# Fitting a minibinder to lipoprotein signal peptidase

An aspartate on one of the target's helices, paired with arginines from the binder, is the landmark of this site. Around it lie further acidic side chains and patches of leucine, proline and aromatic residues. The target is lipoprotein signal peptidase from Spongiibacteraceae, possibly a single domain of it, and the binder has 64 residues. All structures and binding effects described here are inferred by computation rather than observed.

Target: MGVMSLVNDDKKVVEAEIRRWLEQVVVDLGLCPFAAKPLQDERVSIDVSLAQNPEDLASDLHLALCRLEETPVATLETSLLVVPNMLGDFYDYNDFLDIADAILLEGDWEGEIQIASFHPQYQFAGTNKNDAENFTNRAPYPIFHLLREASLEAVLAAYPNPDAIPERNIELFQGMDKAAIKALFPYCFR

Starting binder: GISIALLLWAAYNQRSNPSRFLRDLKRGLDEGISEEEVREVLRKLGYSEEEIEDIFREIKERFN

Here is the predicted structure of the unmutated complex.
Amino acid sequence: MGVMSLVNDDKKVVEAEIRRWLEQVVVDLGLCPFAAKPLQDERVSIDVSLAQNPEDLASDLHLALCRLEETPVATLETSLLVVPNMLGDFYDYNDFLDIADAILLEGDWEGEIQIASFHPQYQFAGTNKNDAENFTNRAPYPIFHLLREASLEAVLAAYPNPDAIPERNIELFQGMDKAAIKALFPYCFR
Amino acid sequence: GISIALLLWAAYNQRSNPSRFLRDLKRGLDEGISEEEVREVLRKLGYSEEEIEDIFREIKERFN
């Protein structure tokens, strides 16, 4: 087994962890009403970046954005760029989001693609670390979720009460006991 | 254009990063969402009236 084969095995382990999170948390709890259909249709790409520095990560992000732009929505609805080897510190992750936005602007993707954020230690401004609302955006690894704005617009237009999605998700986690949250998010309690 | 629902979704997801949050709100205003509609989005996200005024002040300072 060569070096490239070992790298691919590591990516598959990370991808499997992300697919479990997508199924058990995102879909099963209904956190993102836009996710179930693309996942069922196999139109979601999970792109694992092995980058260990910002320059390599920016290159991987740029390639993922290009691929999403160039691929028909019937084949690829959305992409998750998963980053297991850097940005473990949430503040470093937040700082990189500014670089990600600069990449969107420079590539003329603003208005076409937006980036949603997930991180194992995700924390909304003005909250305490373990407040229930923070779990809506926690994932096993740092993620840059590349979303087509046209797809989001279409789903939101058809959704009966899209304004209630954030509050519904927060109330869901507020209603869970700590053991249930630990079972869903073991990576947040190590 | 950007719809109000899309703005709410985007602003909700970017609350951890002040620069991204303010940029999305500014984009909504530039693409035709009124100031009052943006204020209503912020109320739905749980901001107080004082916080909303601070946010609009920051948009003016950063993007003017």

The binder's first helix lies against target Leu152, Leu156, Pro166 and Phe124. The following loop meets target Asn94 and Tyr122, and the second helix faces Glu149 and the landmark aspartate, Asp101. Each mutant is built from, and compared with, the best design so far, called the incumbent.

## 1. L8F

Leu8, in the binder's first helix, rests against target Asp163. The swap L8F, when placed in the starting design, seems favorable to predicted binding.

Phe8 keeps that contact and also reaches target Pro166, although binder Ala5 leaves target Pro162. Aromatic rings pack well against proline, which probably explains the gain. This mutant becomes the incumbent.

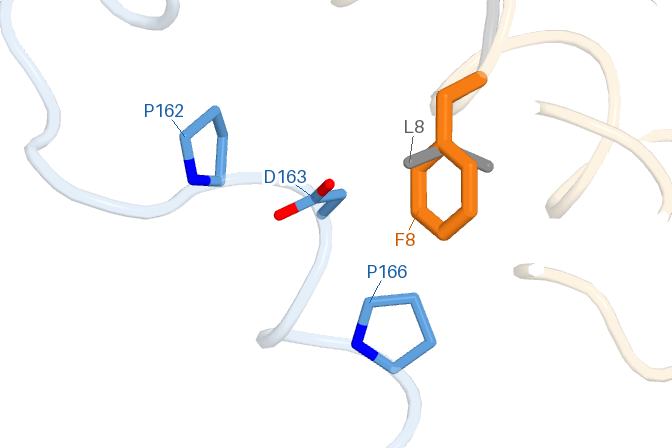
The L8F swap, with the old side chain gray, the new one orange, and target Pro162, Asp163 and Pro166 blue. Dashes in these pictures mark polar contacts in a single prediction; some don't hold up in repeat predictions, and the text doesn't count them.

## 2. D54E

Asp54, in the binder's fourth helix, has no lasting contact with the target. The D54E mutant looks like a wash in the predictions.

Glu54 is equally uninvolved, though binder Trp9 picks up target Pro166. Keeping the same charge away from the interface presumably changes little, and the swap is not kept.

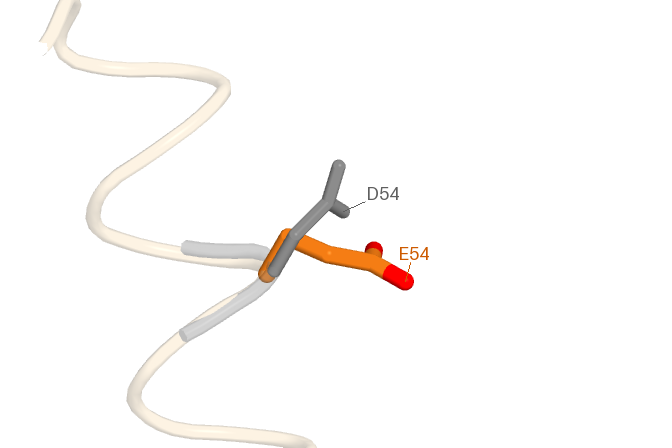
The D54E swap, with no target residue near enough to draw.

## 3. I2L and R20K

Binder Ile2, in the opening loop, grazes target Glu153. Arg20, in the second helix, lies against target Leu97, forms a salt bridge with Asp101 and hydrogen-bonds to the Ile115 backbone. Compared with the incumbent, the binder carrying I2L and R20K shows a loss of predicted affinity.

Lys20 keeps the salt bridge but gives up Leu97 and Ile115, perhaps because an amine cannot span what arginine's broad guanidinium group does. Leu2 finds no stable partner, and binder Ser3 and Leu6 lose contacts with target Glu153. Either swap could be responsible.

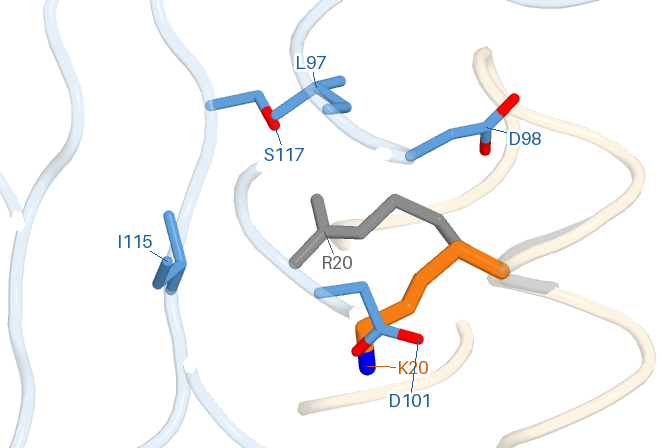
The R20K swap beside target Leu97, Asp101 and Ile115.

## 4. I2V

This swap shortens binder Ile2, which only brushes target Glu153. Should the binder carry I2V, its affinity is expected to fall.

Val2 makes no steady contact, and binder Trp9 trades target Phe34 for Leu156. The first helix may settle differently, but the contacts offer no clear explanation.

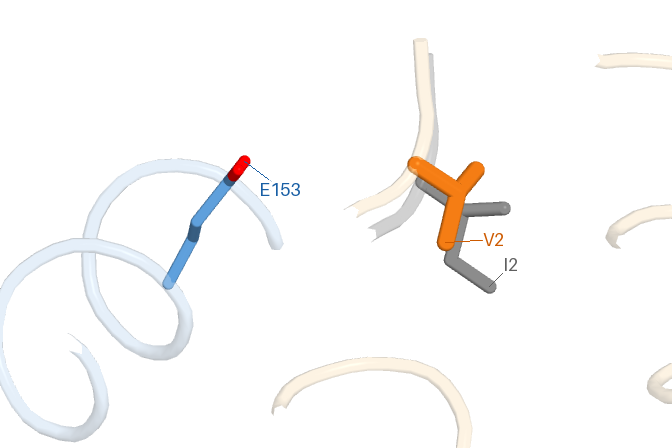
The I2V swap beside target Glu153.

## 5. A10L and N17E

Binder Ala10, in the first helix, scarcely reaches target Gln114. Asn17, in the following loop, hydrogen-bonds to target Asp98 and the Asn94 backbone. Placed in the incumbent, A10L and N17E seem highly unfavorable to modelled binding.

No reliable bound arrangement emerges. Glutamate may be repelled by Asp98, and leucine may crowd the space near Gln114, but their effects cannot be separated.

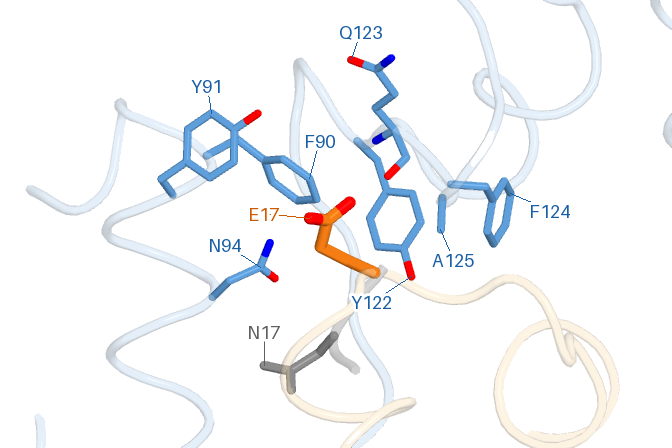
The N17E swap near target Phe90, Asn94 and Tyr122.

## 6. S16T and R20V

Binder Ser16, a loop residue, nestles against target Phe90 and Tyr122, hydrogen-bonding to Tyr122 and, through its backbone, to Asn94. Arg20 links target Leu97, Asp101 and Ile115. The mutant with S16T and R20V looks like a large step backward in predicted binding.

Its position on the target is uncertain. Valine has neither the reach nor the charge of arginine, and threonine's extra methyl group may fit poorly among the aromatic rings.

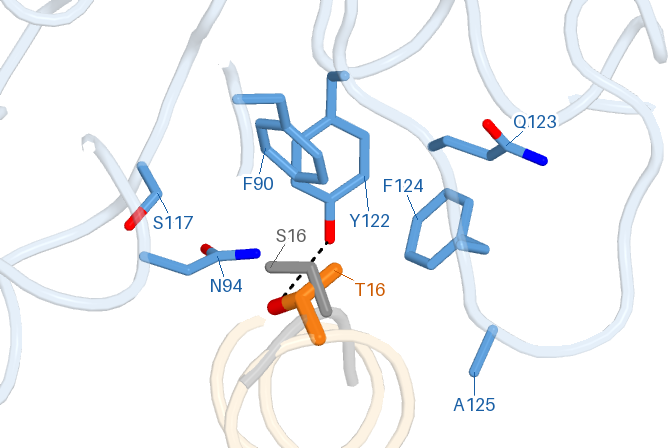
The S16T swap among target Phe90, Asn94 and Tyr122.

## 7. W9L and R27Q

In the incumbent, Trp9 of the first helix sits against target Phe34, Leu152 and Ile165, while Arg27 of the second pairs with target Glu149. By comparison, the binder carrying W9L and R27Q shows a steep loss of computed affinity.

The complex is too uncertain for its contacts to be read. Leucine probably underfills the hydrophobic patch, and neutral glutamine cannot form a salt bridge. Either change may dominate.

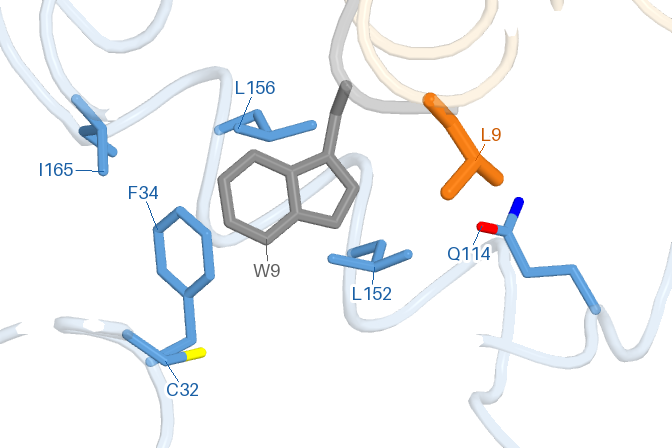
The W9L swap, laid onto the earlier design's pose, with target Phe34, Leu152 and Ile165.

## 8. S16N and R23F

Binder Ser16 fits among target Phe90, Asn94 and Tyr122, and Arg23, in the second helix, forms a salt bridge with target Asp101. Should the binder carry S16N and R23F, its affinity is predicted to fall sharply.

The mutant finds no convincing placement. Asparagine may be too large for the serine's niche, while phenylalanine removes a positive charge facing an acidic surface. Neither swap is tested alone.

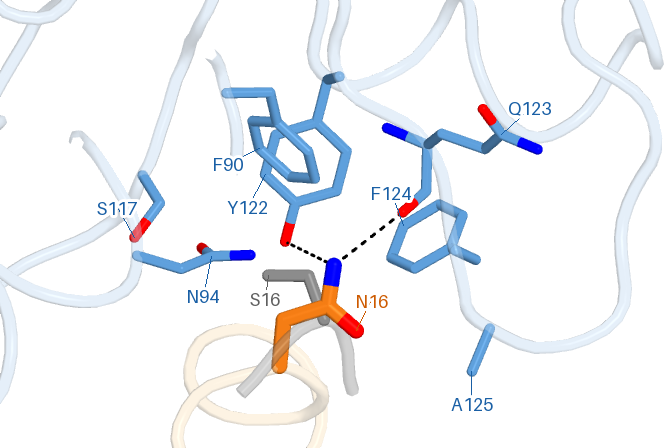
The S16N swap beside target Phe90, Asn94 and Tyr122.

## 9. R27S

Binder Arg27 reaches from the second helix to target Glu149. It seems that R27S, when placed in the incumbent, is unfavorable to predicted binding.

The bound geometry is again doubtful. Serine is short and uncharged, so the likeliest cause is loss of the salt bridge.

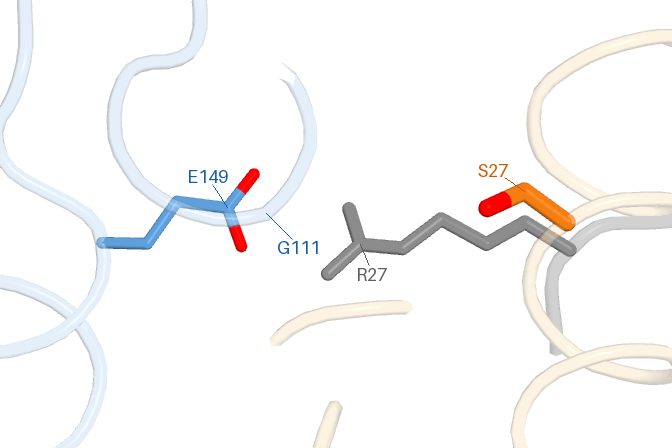
The R27S swap with target Gly111 and Glu149.

## 10. F8L and R20F

Binder Phe8 covers target Asp163 and Pro166, and Arg20 engages target Leu97, Asp101 and Ile115. The mutant combining F8L and R20F looks like a major setback in the predictions.

No trustworthy complex results. F8L undoes the earlier gain and so probably contributes, while a phenyl ring at position 20 can supply neither arginine's salt bridge nor its hydrogen bond.

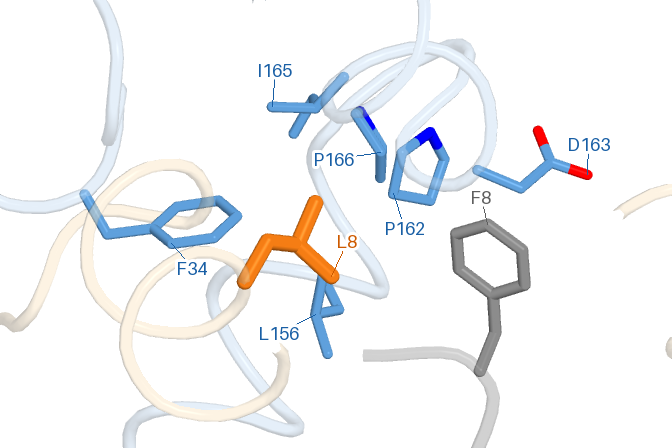
The F8L swap, laid onto the earlier design's pose, near target Pro162, Asp163 and Pro166.

## 11. R23H

Binder Arg23 pairs with the carboxylate of target Asp101. Relative to the incumbent, the binder carrying R23H shows a loss of modelled affinity.

His23 instead touches and hydrogen-bonds to target Glu110. Histidine is shorter and mostly neutral, and its new contact apparently does not repay the lost salt bridge.

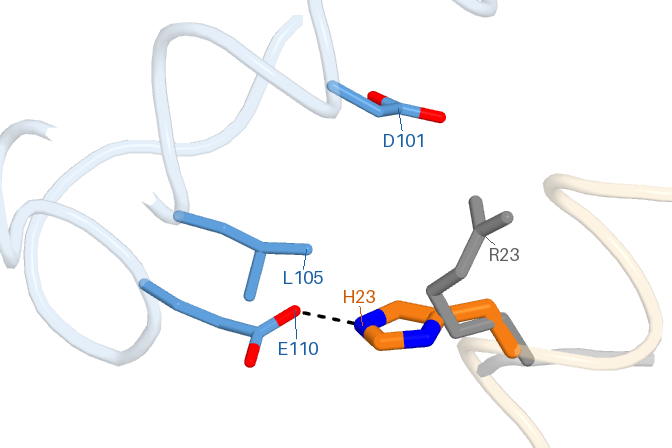
The R23H swap with target Asp101, Leu105 and Glu110.

## 12. Y12A and R20H

Tyr12, in the binder's first helix, lies against target Phe124 and Pro166, while Arg20 holds target Leu97, Asp101 and Ile115. Should the binder carry Y12A and R20H, its affinity is expected to drop greatly.

The mutant cannot be placed with confidence. Alanine offers little packing surface, and histidine is unlikely to match arginine's reach and charge. The share due to each is unknown.

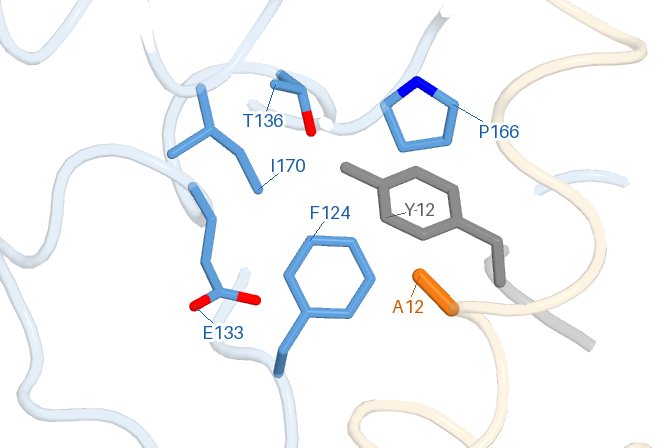
The Y12A swap, laid onto the earlier design's pose, with target Phe124 and Pro166.

## 13. Y12V

Here binder Tyr12, the neighbor of target Phe124 and Pro166, changes alone. In the incumbent, Y12V seems unfavorable to computed binding.

Val12 retains only Pro166, and farther along the binder, Ser3 and Leu6 lose contacts with target Glu153. Valine branches close to the backbone and may disturb how the helix sits, so the missing Phe124 contact need not be the cause.

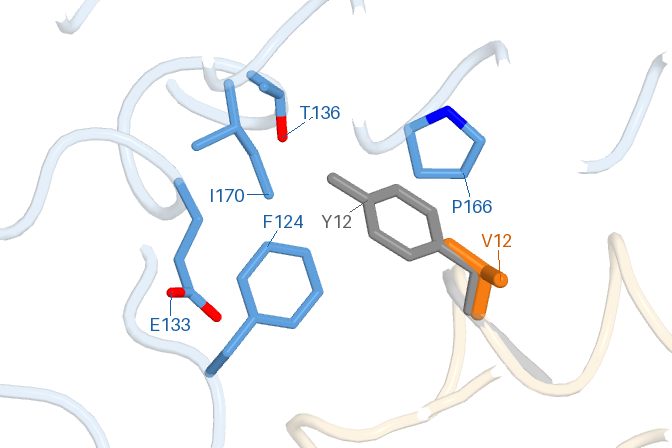
The Y12V swap near target Phe124, Thr136 and Pro166.

## 14. I4V and D24L

Binder Ile4 and Asp24, in the first and second helices respectively, make no persistent contact with the target. The mutant with I4V and D24L looks like a large improvement in predicted binding.

Neither new side chain engages the target, but binder Arg23 gains a salt bridge to target Asp98. Removing the adjacent negative charge may free this arginine and ease repulsion from the acidic site, although a contribution from Val4 cannot be excluded. Both swaps join L8F in the new incumbent.

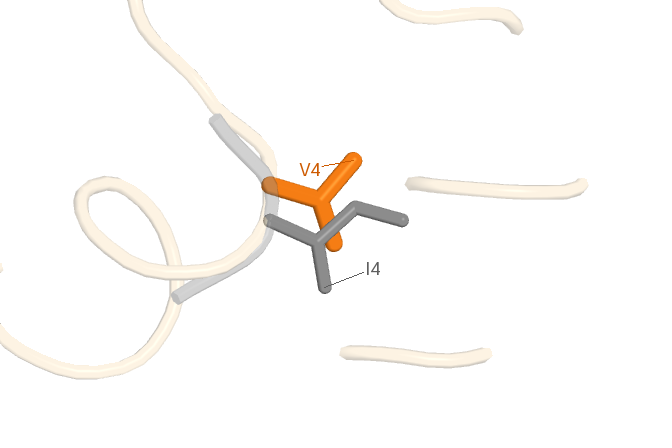
The I4V swap, with no target residue close enough to appear.

## 15. Y12L and R20F

Binder Tyr12 still meets target Phe124 and Pro166, and Arg20 still spans target Leu97, Asp101 and Ile115. Against the new incumbent, the binder carrying Y12L and R20F shows a large loss of predicted affinity.

Leu12 keeps only Pro166. Phe20 rests on target Leu97, Asp101 and Leu104 without arginine's polar bonds, and binder Arg23 loses target Asp98. The added hydrophobic contact appears a poor substitute for charge pairing, though Leu12 may share the blame.

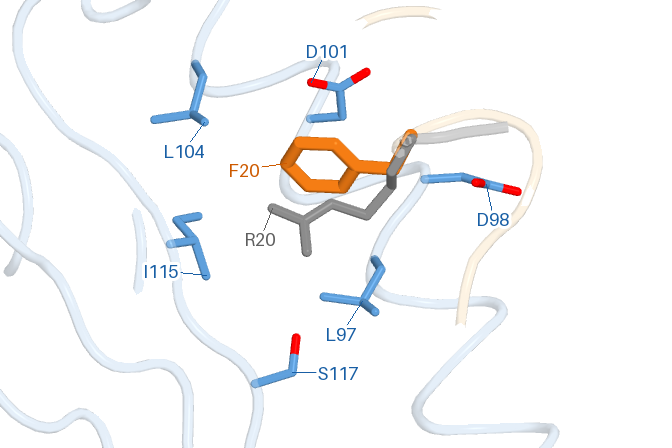
The R20F swap among target Leu97, Asp101 and Leu104.

## 16. R20Y

Binder Arg20, the partner of target Leu97, Asp101 and Ile115, now changes alone. Should the binder carry R20Y, its computed affinity will fall.

Tyr20 preserves the hydrogen bond to the Ile115 backbone and still touches Asp101, but loses the salt bridge and the Leu97 contact. Binder Arg23 also releases target Asp98. New hydrogen bonds from binder Gln14 and Ser16 do not compensate, which suggests that positive charge matters here.

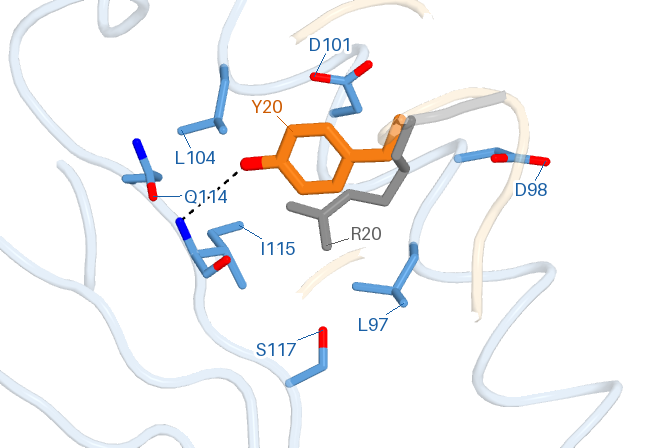
The R20Y swap with target Leu97, Asp101 and Ile115.

## 17. N13T and N17S

Binder Asn13, in the first helix, hydrogen-bonds through its backbone to target Tyr122, while Asn17 bonds to target Asn94 and Asp98. Together, N13T and N17S seem unfavorable to predicted binding.

Thr13 keeps the backbone bond, but Ser17 only skims its former partners, and binder Ser19 takes up a hydrogen bond to Asp98. Serine may be too short at position 17, although Thr13 could also carry a cost.

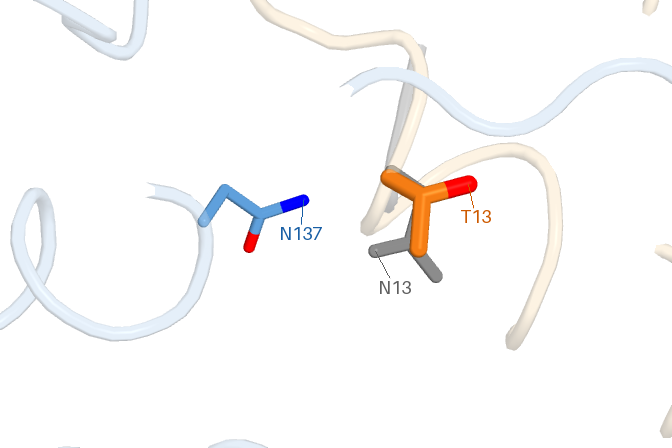
The N13T swap beside target Asn137.

## 18. Y12N and F21L

Binder Tyr12 contacts target Phe124 and Pro166, whereas Phe21, in the second helix, has no regular target partner. The mutant with Y12N and F21L looks like an improvement in modelled binding.

Asn12 touches only Pro166, Leu21 stays off the interface, and binder Gln14 gains a hydrogen bond to target Gln114. The helices may have adjusted subtly, but neither swap can be credited alone. Both are kept.

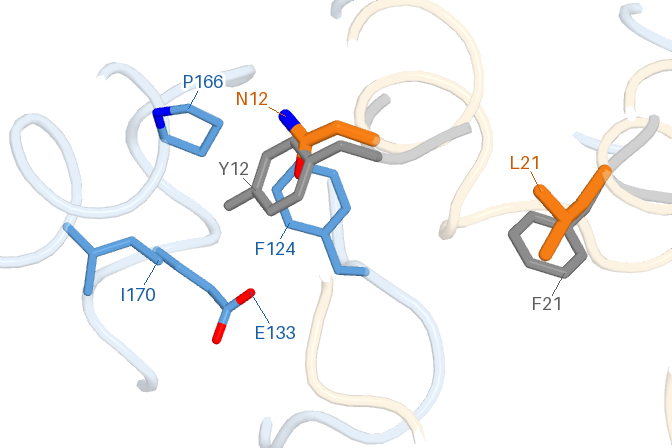
The Y12N and F21L swaps with target Phe124, Glu133, Pro166 and Ile170.

## What the target wants

The best design overall carries I4V, L8F, Y12N, F21L and D24L. It is predicted to bind far better than the starting design, and its interface is modelled with confidence.

Final binder: GISVALLFWAANNQRSNPSRLLRLLKRGLDEGISEEEVREVLRKLGYSEEEIEDIFREIKERFN

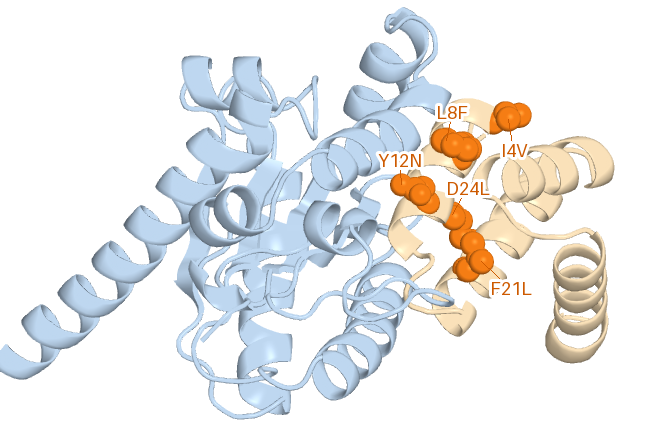
The final complex, with the target pale blue, the binder pale orange, and side chains that differ from the start as orange spheres.

The predictions favor long, positive side chains along the binder's second helix: Arg20 for target Asp101 and the Ile115 backbone, Arg23 for Asp98 and Asp101, and Arg27 for Glu149. Every mutant that replaces one of these arginines fares worse. Nearby negative charge may be best avoided, since Leu24, introduced with Val4, is strongly preferred to aspartate.

On the binder's first helix, they favor large hydrophobic groups, with Phe8 against target Pro166, and Leu6 and Trp9 against target Leu152 and Leu156. Binder position 12 need not be aromatic: asparagine is favored in company with Leu21, although valine is disfavored.

In the binder's loops, the predictions favor keeping Ile2, the small Ser16 beside target Tyr122, and the neutral, polar Asn17 beside target Asn94 and Asp98. Extra bulk at position 16 and an acidic or shorter side chain at position 17 appear unwelcome, though that evidence comes only from paired swaps.